Designing a minibinder against a plasmid stabilization protein

This site poses a mixed chemical problem. Greasy side chains on a helix, a loop and a strand lie beside charged groups and exposed backbone, so a binder must cover nonpolar surface without stripping polar groups of water and leaving them unpartnered. The target is a plasmid stabilization system protein from Alphaproteobacteria, possibly a single domain of it, and the binder is a helical protein of 93 residues.

Target sequence: MNVNFTPQAIADLGEIHIRISQFDRNAADRVLSRIRQVIEIFESFPLLGREGGVEDTREFAISGLPYTIVYRILSPSDLDILTIVHQRKLYPPQED

Starting binder: SAEVERLIERAKEAFRALALRLVEEFLDEVAESEEQRARFRKLAERARRAAVALFNKIFTLGDFEGYTKEDFENLVRLGGQALLRAMRRAIRQ

Structure prediction before any mutation:
Amino acid sequence: MNVNFTPQAIADLGEIHIRISQFDRNAADRVLSRIRQVIEIFESFPLLGREGGVEDTREFAISGLPYTIVYRILSPSDLDILTIVHQRKLYPPQED
Amino acid sequence: SAEVERLIERAKEAFRALALRLVEEFLDEVAESEEQRARFRKLAERARRAAVALFNKIFTLGDFEGYTKEDFENLVRLGGQALLRAMRRAIRQ
Repeated sequence: MNVNFTPQAIADLGEIHIRISQFDRNAADRVLSRIRQVIEIFESFPLLGREGGVEDTREFAISGLPYTIVYRILSPSDLDILTIVHQRKLYPPQED
Repeated sequence: SAEVERLIERAKEAFRALALRLVEEFLDEVAESEEQRARFRKLAERARRAAVALFNKIFTLGDFEGYTKEDFENLVRLGGQALLRAMRRAIRQ
């Protein structure tokens, strides 16, 4: 399974790293490392996440972190990481 | 929750048992001699150990609150399919 990142997902990773680095750069590196570890599992278990609220999306909540990876299986060989959201912010975004 | 933790432990146990069974069934299907069976077993056992380790690691990486018994049964089945693919790849070189 080829795992691709959308521009939004890349921006989300950068924002997470910057925000945490303001307090603890080593913690920021560990958080991104954990996120990458989870994404690597999707190569073998693309159906690991639960079906999401948006059609054709899946969601996987990361243990011990307030982040959920939102992704989409495009084909038998391709998977897109769409966004990494903070658990207080729902996906898809709420109108209120 | 205690219910999800029980389901996780059952899934780990189920996959370990499935993986052992799949190695034997795979060898029965593909090996044409005892010499070939011994050779394929080494490769299949390596794949089995890696698959079990990976399957168990999944539950340290994710939050599975809200997952149902059916979800965990599906994860075990998907793990079995991944192991079969890995064993086929290993003997094909």

All structures here are predictions, and every binding outcome is computed from those models rather than measured.

In the starting model, the binder's second helix lays L54, F55, I58 and L61 across a target surface centered on I41 and F45. The binder's next loop meets target L48, R50, F60 and A61, and its third helix reaches target L47 and L48. Each round alters the working design, meaning the best so far, and is compared with it. Substitutions are always in the binder and are carried forward only when the prediction improves.

Round 1. Y67F/D71R is predicted to impair binding. The binder's loop residue Y67 hydrogen bonds to the backbone of target L48 and rests against target R50, which D71, in the third helix, only grazes. Phenylalanine lacks the hydroxyl for that bond, and a new arginine could repel R50. Either might matter, but the variant cannot be placed reliably on the target.

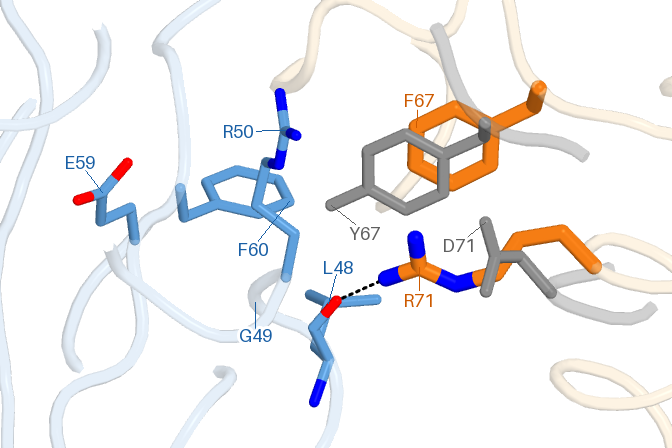
Y67F/D71R near target L48, R50 and F60, with old side chains in gray, new ones in orange and target residues in blue. Dashes in these pictures mark polar contacts in a single prediction; the text goes by what most predictions agree on, which may be fewer bonds.

Round 2. E5Q/L54Q is predicted to improve binding and becomes the working design. Position 5, in the first helix, makes no lasting target contact before or after. In the second helix, L54 touches target I41 and F45, whereas Q54 keeps only I41. These contacts do not explain the gain, and neither substitution can be credited separately.

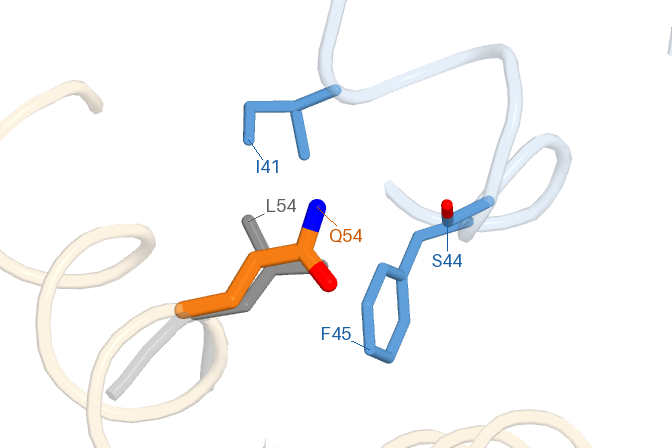
L54Q beside target I41, S44 and F45.

Round 3. With G62E/G79Y, binding is predicted to be severely impaired. The binder's loop residue G62 skims the target from F60 to S63, while G79, in the third helix, lies just at the edge of target F45. Glycine allows a close approach, so either larger side chain could crowd the interface. No dependable binding arrangement emerges to show which does.

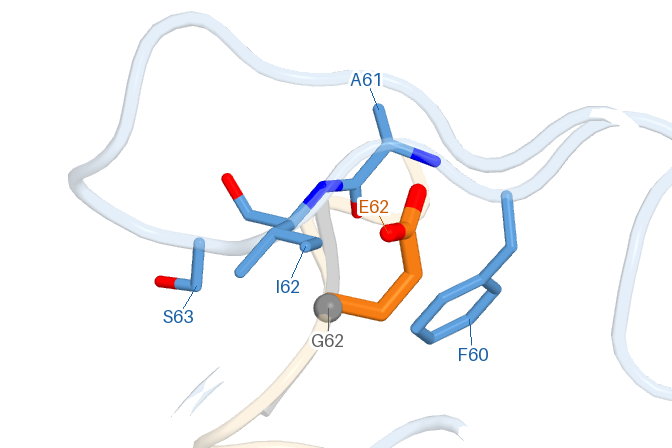
G62E near target F60, A61, I62 and S63, with the variant overlaid on the earlier design's pose.

Round 4. Y67W/G79W is predicted to impair binding greatly. Tryptophan at binder position 67 remains aromatic, but its hydrogen bond donor sits elsewhere than the tyrosine hydroxyl and may miss the backbone of target L48. At position 79 it puts a double ring where a glycine approaches target F45. The variant's placement is uncertain, and both changes are suspects.

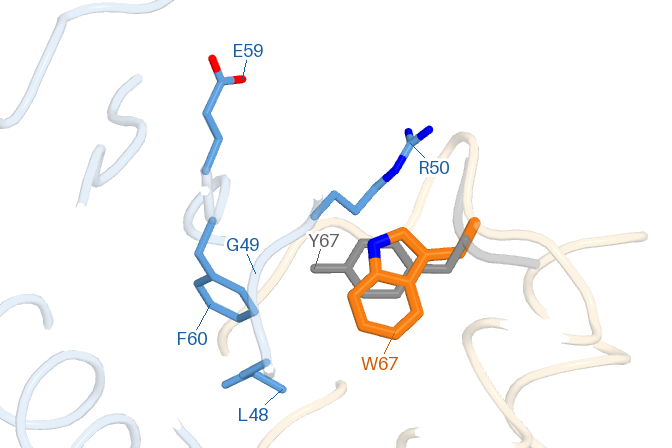
Y67W among target L48, G49, R50, E59 and F60.

Round 5. The pair F55Y/I58V is predicted to impair binding. Both positions lie in the binder's second helix, where F55 meets target F45 and I58 nestles among target I41, F45 and L48. Tyrosine brings a hydroxyl to an oily patch, and valine removes a carbon from its center. Either could loosen the fit, though the model is too uncertain to show it.

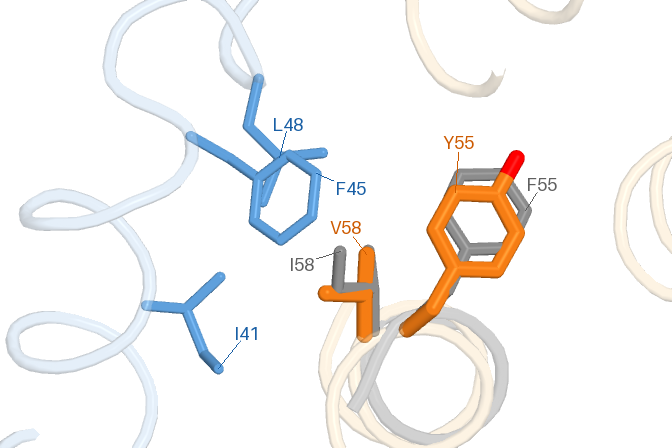
F55Y/I58V facing target I41, F45 and L48.

Round 6. F55D/G62H is predicted to impair binding sharply, leaving no trustworthy model of the complex. Aspartate replaces the binder's aromatic contact against target F45 with a charge that is costly to bury. Histidine adds a ring where the binder's loop runs close to target F60 through S63. The two effects cannot be separated.

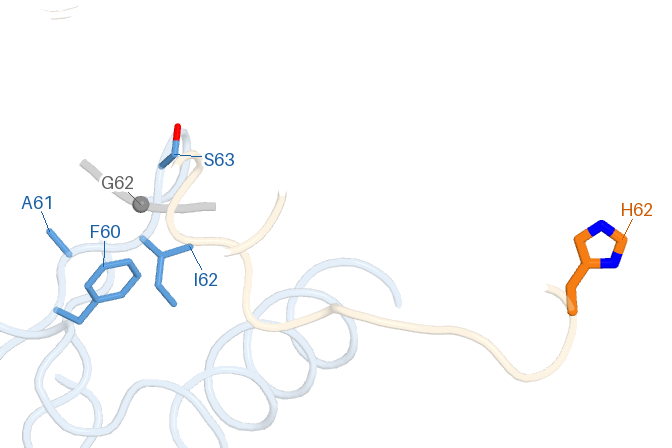
G62H beside target F60, A61, I62 and S63, with the variant superimposed on the earlier design's pose.

Round 7. On its own, Q54S is predicted to impair binding severely. Binder Q54 leans on target I41, as the original leucine did, and the serine variant has no well-defined position on the target. Serine is probably too short to cover I41, and it also supports a helix less well than leucine or glutamine.

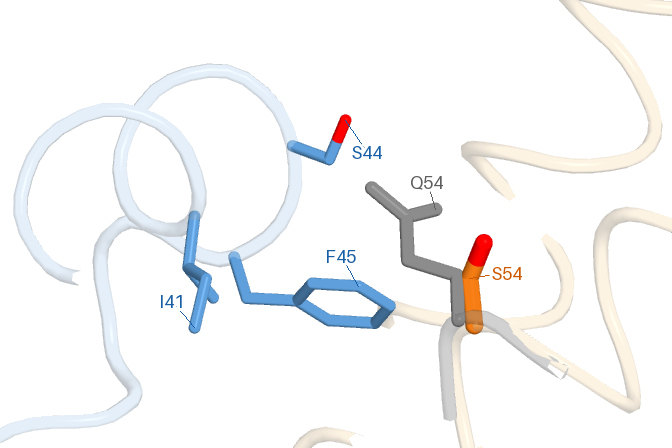
Q54S near target I41, S44 and F45.

Round 8. E65D/L75M is predicted to impair binding. The binder's loop residue E65 only brushes target R50, and aspartate keeps its charge on a shorter arm. L75, in the third helix, sits against target L48, where flexible methionine may fit less snugly. Both changes are chemically mild, and without a credible model of the complex the cause stays open.

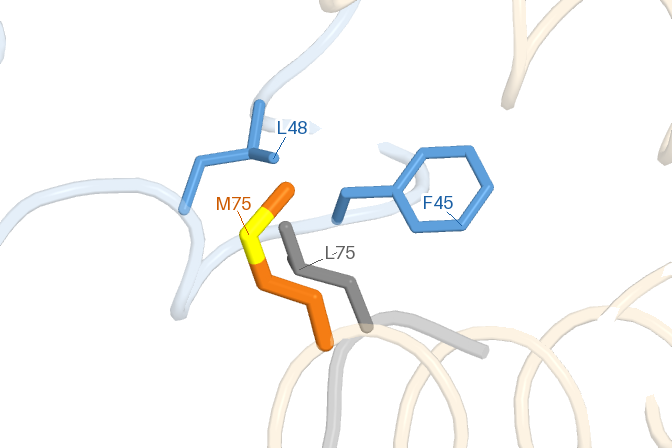
L75M next to target F45 and L48.

Round 9. Y67F alone is predicted to impair binding, and the variant is not placed with any certainty. This isolates one substitution from round 1. The ring that lies against target R50 is retained and only the hydroxyl is removed, which suggests that the hydrogen bond to the backbone of target L48 helps hold the binder's loop in place.

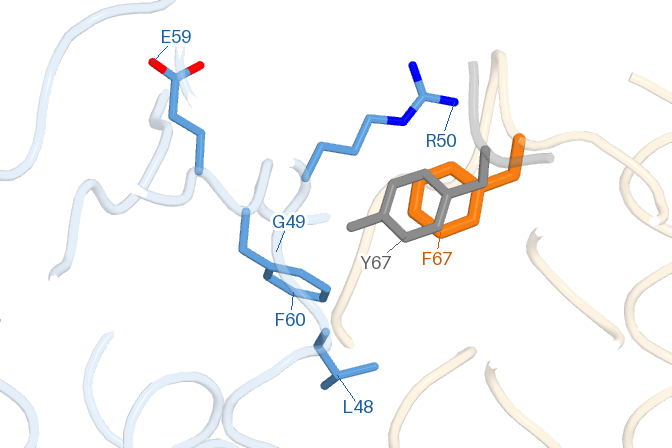
Y67F with target L48, G49, R50, E59 and F60.

Round 10. The single substitution L61I is predicted to impair binding. At the end of the binder's second helix, L61 contacts target Q37, V38 and I41 and forms a backbone-to-backbone hydrogen bond with target S63. Isoleucine is equally large and greasy but branches nearer the main chain. Shape therefore seems to matter, although no reliable model shows which contact suffers.

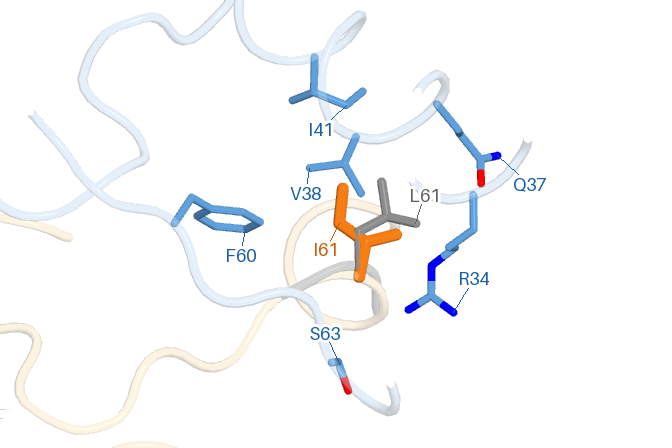
L61I among target R34, Q37, V38, I41, F60 and S63.

Round 11. For G66D/Y67W, the prediction is impaired binding. The backbone of binder G66 hydrogen bonds to target R50, and neighboring Y67 bonds to the backbone of target L48. Aspartate might attract R50, but it also restricts the loop shapes that glycine allows, while tryptophan removes the tyrosine hydroxyl. The variant's orientation is unresolved, and so is each substitution's share of the loss.

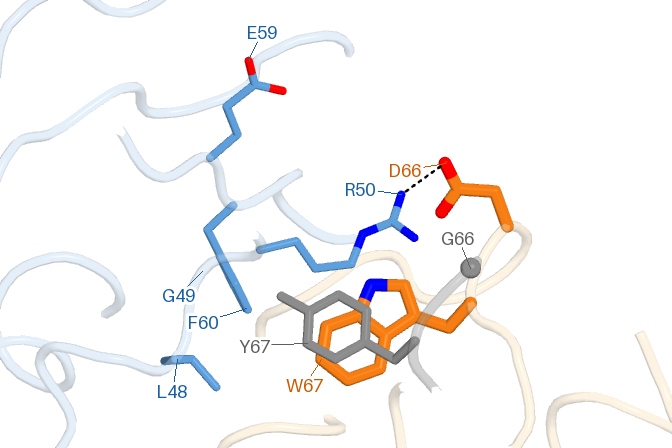
G66D/Y67W near target L48, G49, R50, E59 and F60.

Round 12. D63G/L78I is predicted to impair binding markedly. The binder's loop residue D63 touches target A61 and pairs with it backbone to backbone. Glycine could keep that bond but may make the loop too mobile. In the third helix, L78 contacts target F45 and L47, and isoleucine reshapes that surface. No convincing complex is available to distinguish these explanations.

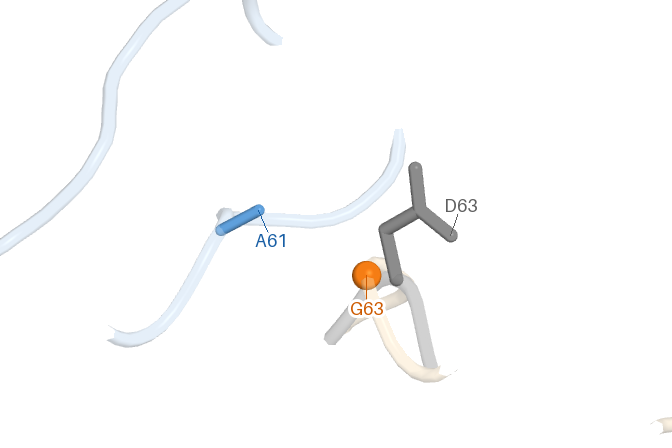
D63G beside target A61, with the variant overlaid on the earlier design's pose.

Round 13. By itself, G62I is predicted to impair binding severely, and the binder's position becomes uncertain. Binder G62 lies between L61 and D63, whose backbones bond to target S63 and A61. A branched side chain probably finds no room there, or disfavors the backbone shape these bonds need. Either reading also fits rounds 3 and 6.

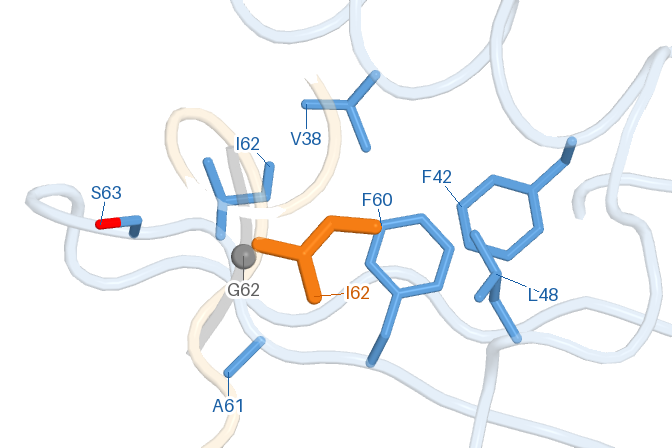
G62I surrounded by target V38, F42, L48, F60, A61, I62 and S63.

Round 14. K57H/Y67R is predicted to impair binding. K57, in the binder's second helix, lies against target Q37, and histidine has less reach. Arginine at binder position 67 can donate hydrogen bonds, but it gives up the aromatic ring and brings positive charge toward target R50. These liabilities remain conjecture, since the variant's docking is unreliable.

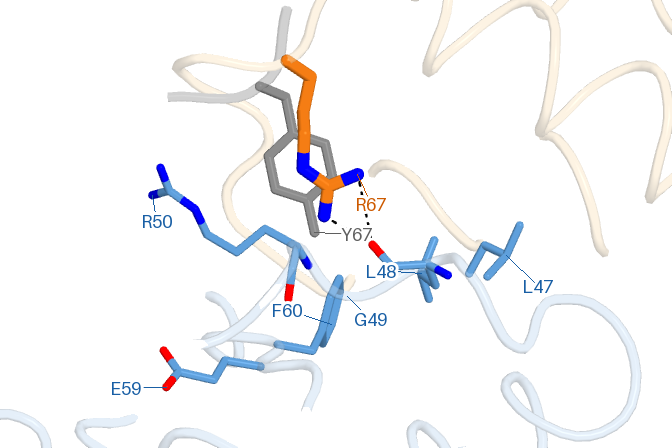
Y67R near target L47, L48, G49, R50, E59 and F60.

Round 15. L75W is predicted to impair binding. Binder L75 fits against target L48, and the tryptophan variant settles into no clear arrangement. Its rigid double ring may be too bulky for the space. Together with the methionine in round 8, this hints that the position needs leucine's shape as well as its hydrophobicity.

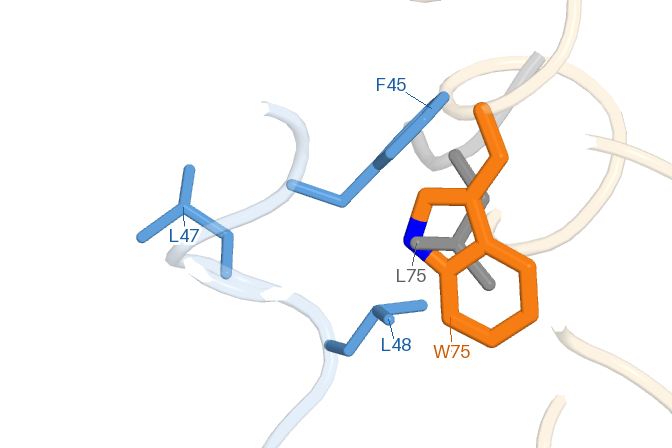
L75W facing target F45, L47 and L48.

Round 16. L78E is predicted to improve binding greatly and joins E5Q/L54Q in the working design. Like the leucine, binder E78 touches target F45 and L47, but it also reaches P46 and hydrogen bonds to the backbone of L47. Its methylene groups apparently preserve the nonpolar contact while its carboxylate accepts a bond from an exposed amide. Elsewhere, binder N74 gains contact with target L47, while binder Q54 loses target I41 and binder D63 keeps only its backbone bond to target A61.

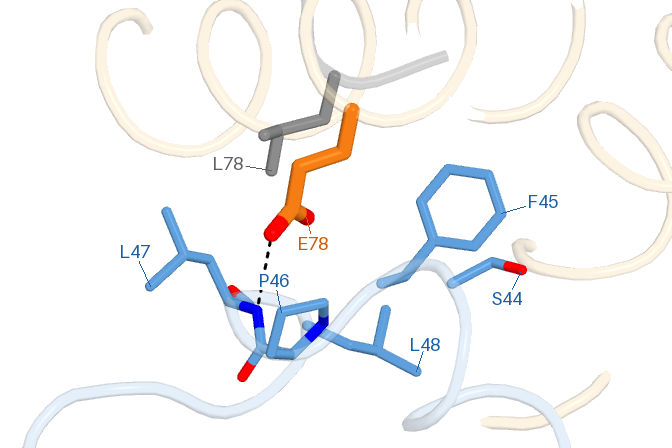
L78E beside target S44, F45, P46, L47 and L48.

Round 17. K57F is predicted to leave binding essentially unchanged, so the lysine stays. Binder K57 now only glances off target Q37. Phenylalanine makes fuller contact with it, and binder L61 gains contact with target F60. The added packing brings no evident benefit, perhaps because a ring gains little from covering a polar side chain at the rim.

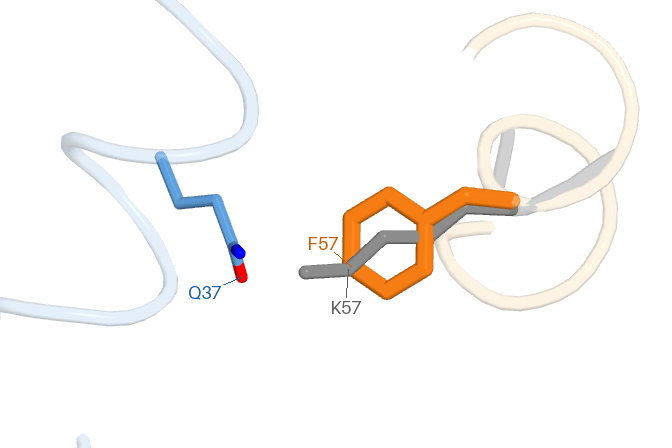
K57F next to target Q37.

Round 18. G62A/N74V is predicted to impair binding heavily. Binder A62 presses against target F60, where the glycine only skimmed F60 through S63. In the third helix, V74 touches target L47 just as N74 does. These contacts do not account for the loss. Even a methyl group may strain position 62, consistent with round 13, but valine is a poor helix former and could contribute.

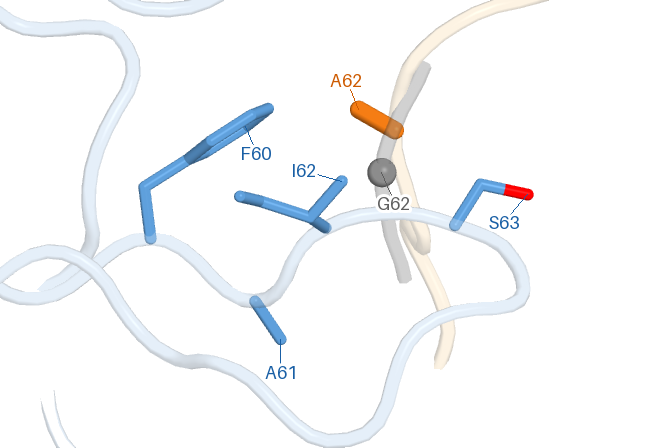
G62A near target F60, A61, I62 and S63.

The best design overall carries E5Q/L54Q/L78E. It is predicted to bind far better than the starting design, and its interface is modelled with confidence.

Final binder: SAEVQRLIERAKEAFRALALRLVEEFLDEVAESEEQRARFRKLAERARRAAVAQFNKIFTLGDFEGYTKEDFENLVREGGQALLRAMRRAIRQ

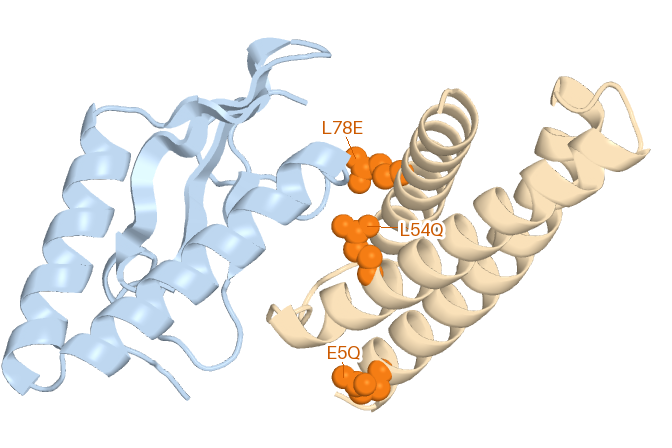
The final complex, with the target in pale blue, the binder in pale orange and the side chains that differ from the start as orange spheres.

For this target, the predictions favor closely fitted nonpolar side chains over its I41, F45, L48 and F60. Binder F55, I58, L61, F64 and L75 supply that cover. The case for leucine at 61 and 75 rests on single substitutions, whereas 55 and 58 are changed only in pairs and 64 is untested. Position 54 favors glutamine over serine, although its contact with target I41 is absent from the final model.

Around this patch, the predictions favor hydrogen bonds to the target's backbone. Binder position 67 prefers tyrosine, whose hydroxyl reaches target L48, and position 78 prefers glutamate, which bonds to target L47 while lying against F45 and P46. The backbones of binder L61 and D63 pair with target S63 and A61, and the residue between them is best left as glycine.

The models argue against adding a side chain at binder position 62, removing the hydroxyl at 67, changing the branching at 61 and adding bulk at 75. Paired substitutions suggest, less firmly, avoiding large rings at 79 and polar groups at 55. Extra hydrophobic contact at position 57 brings no predicted gain.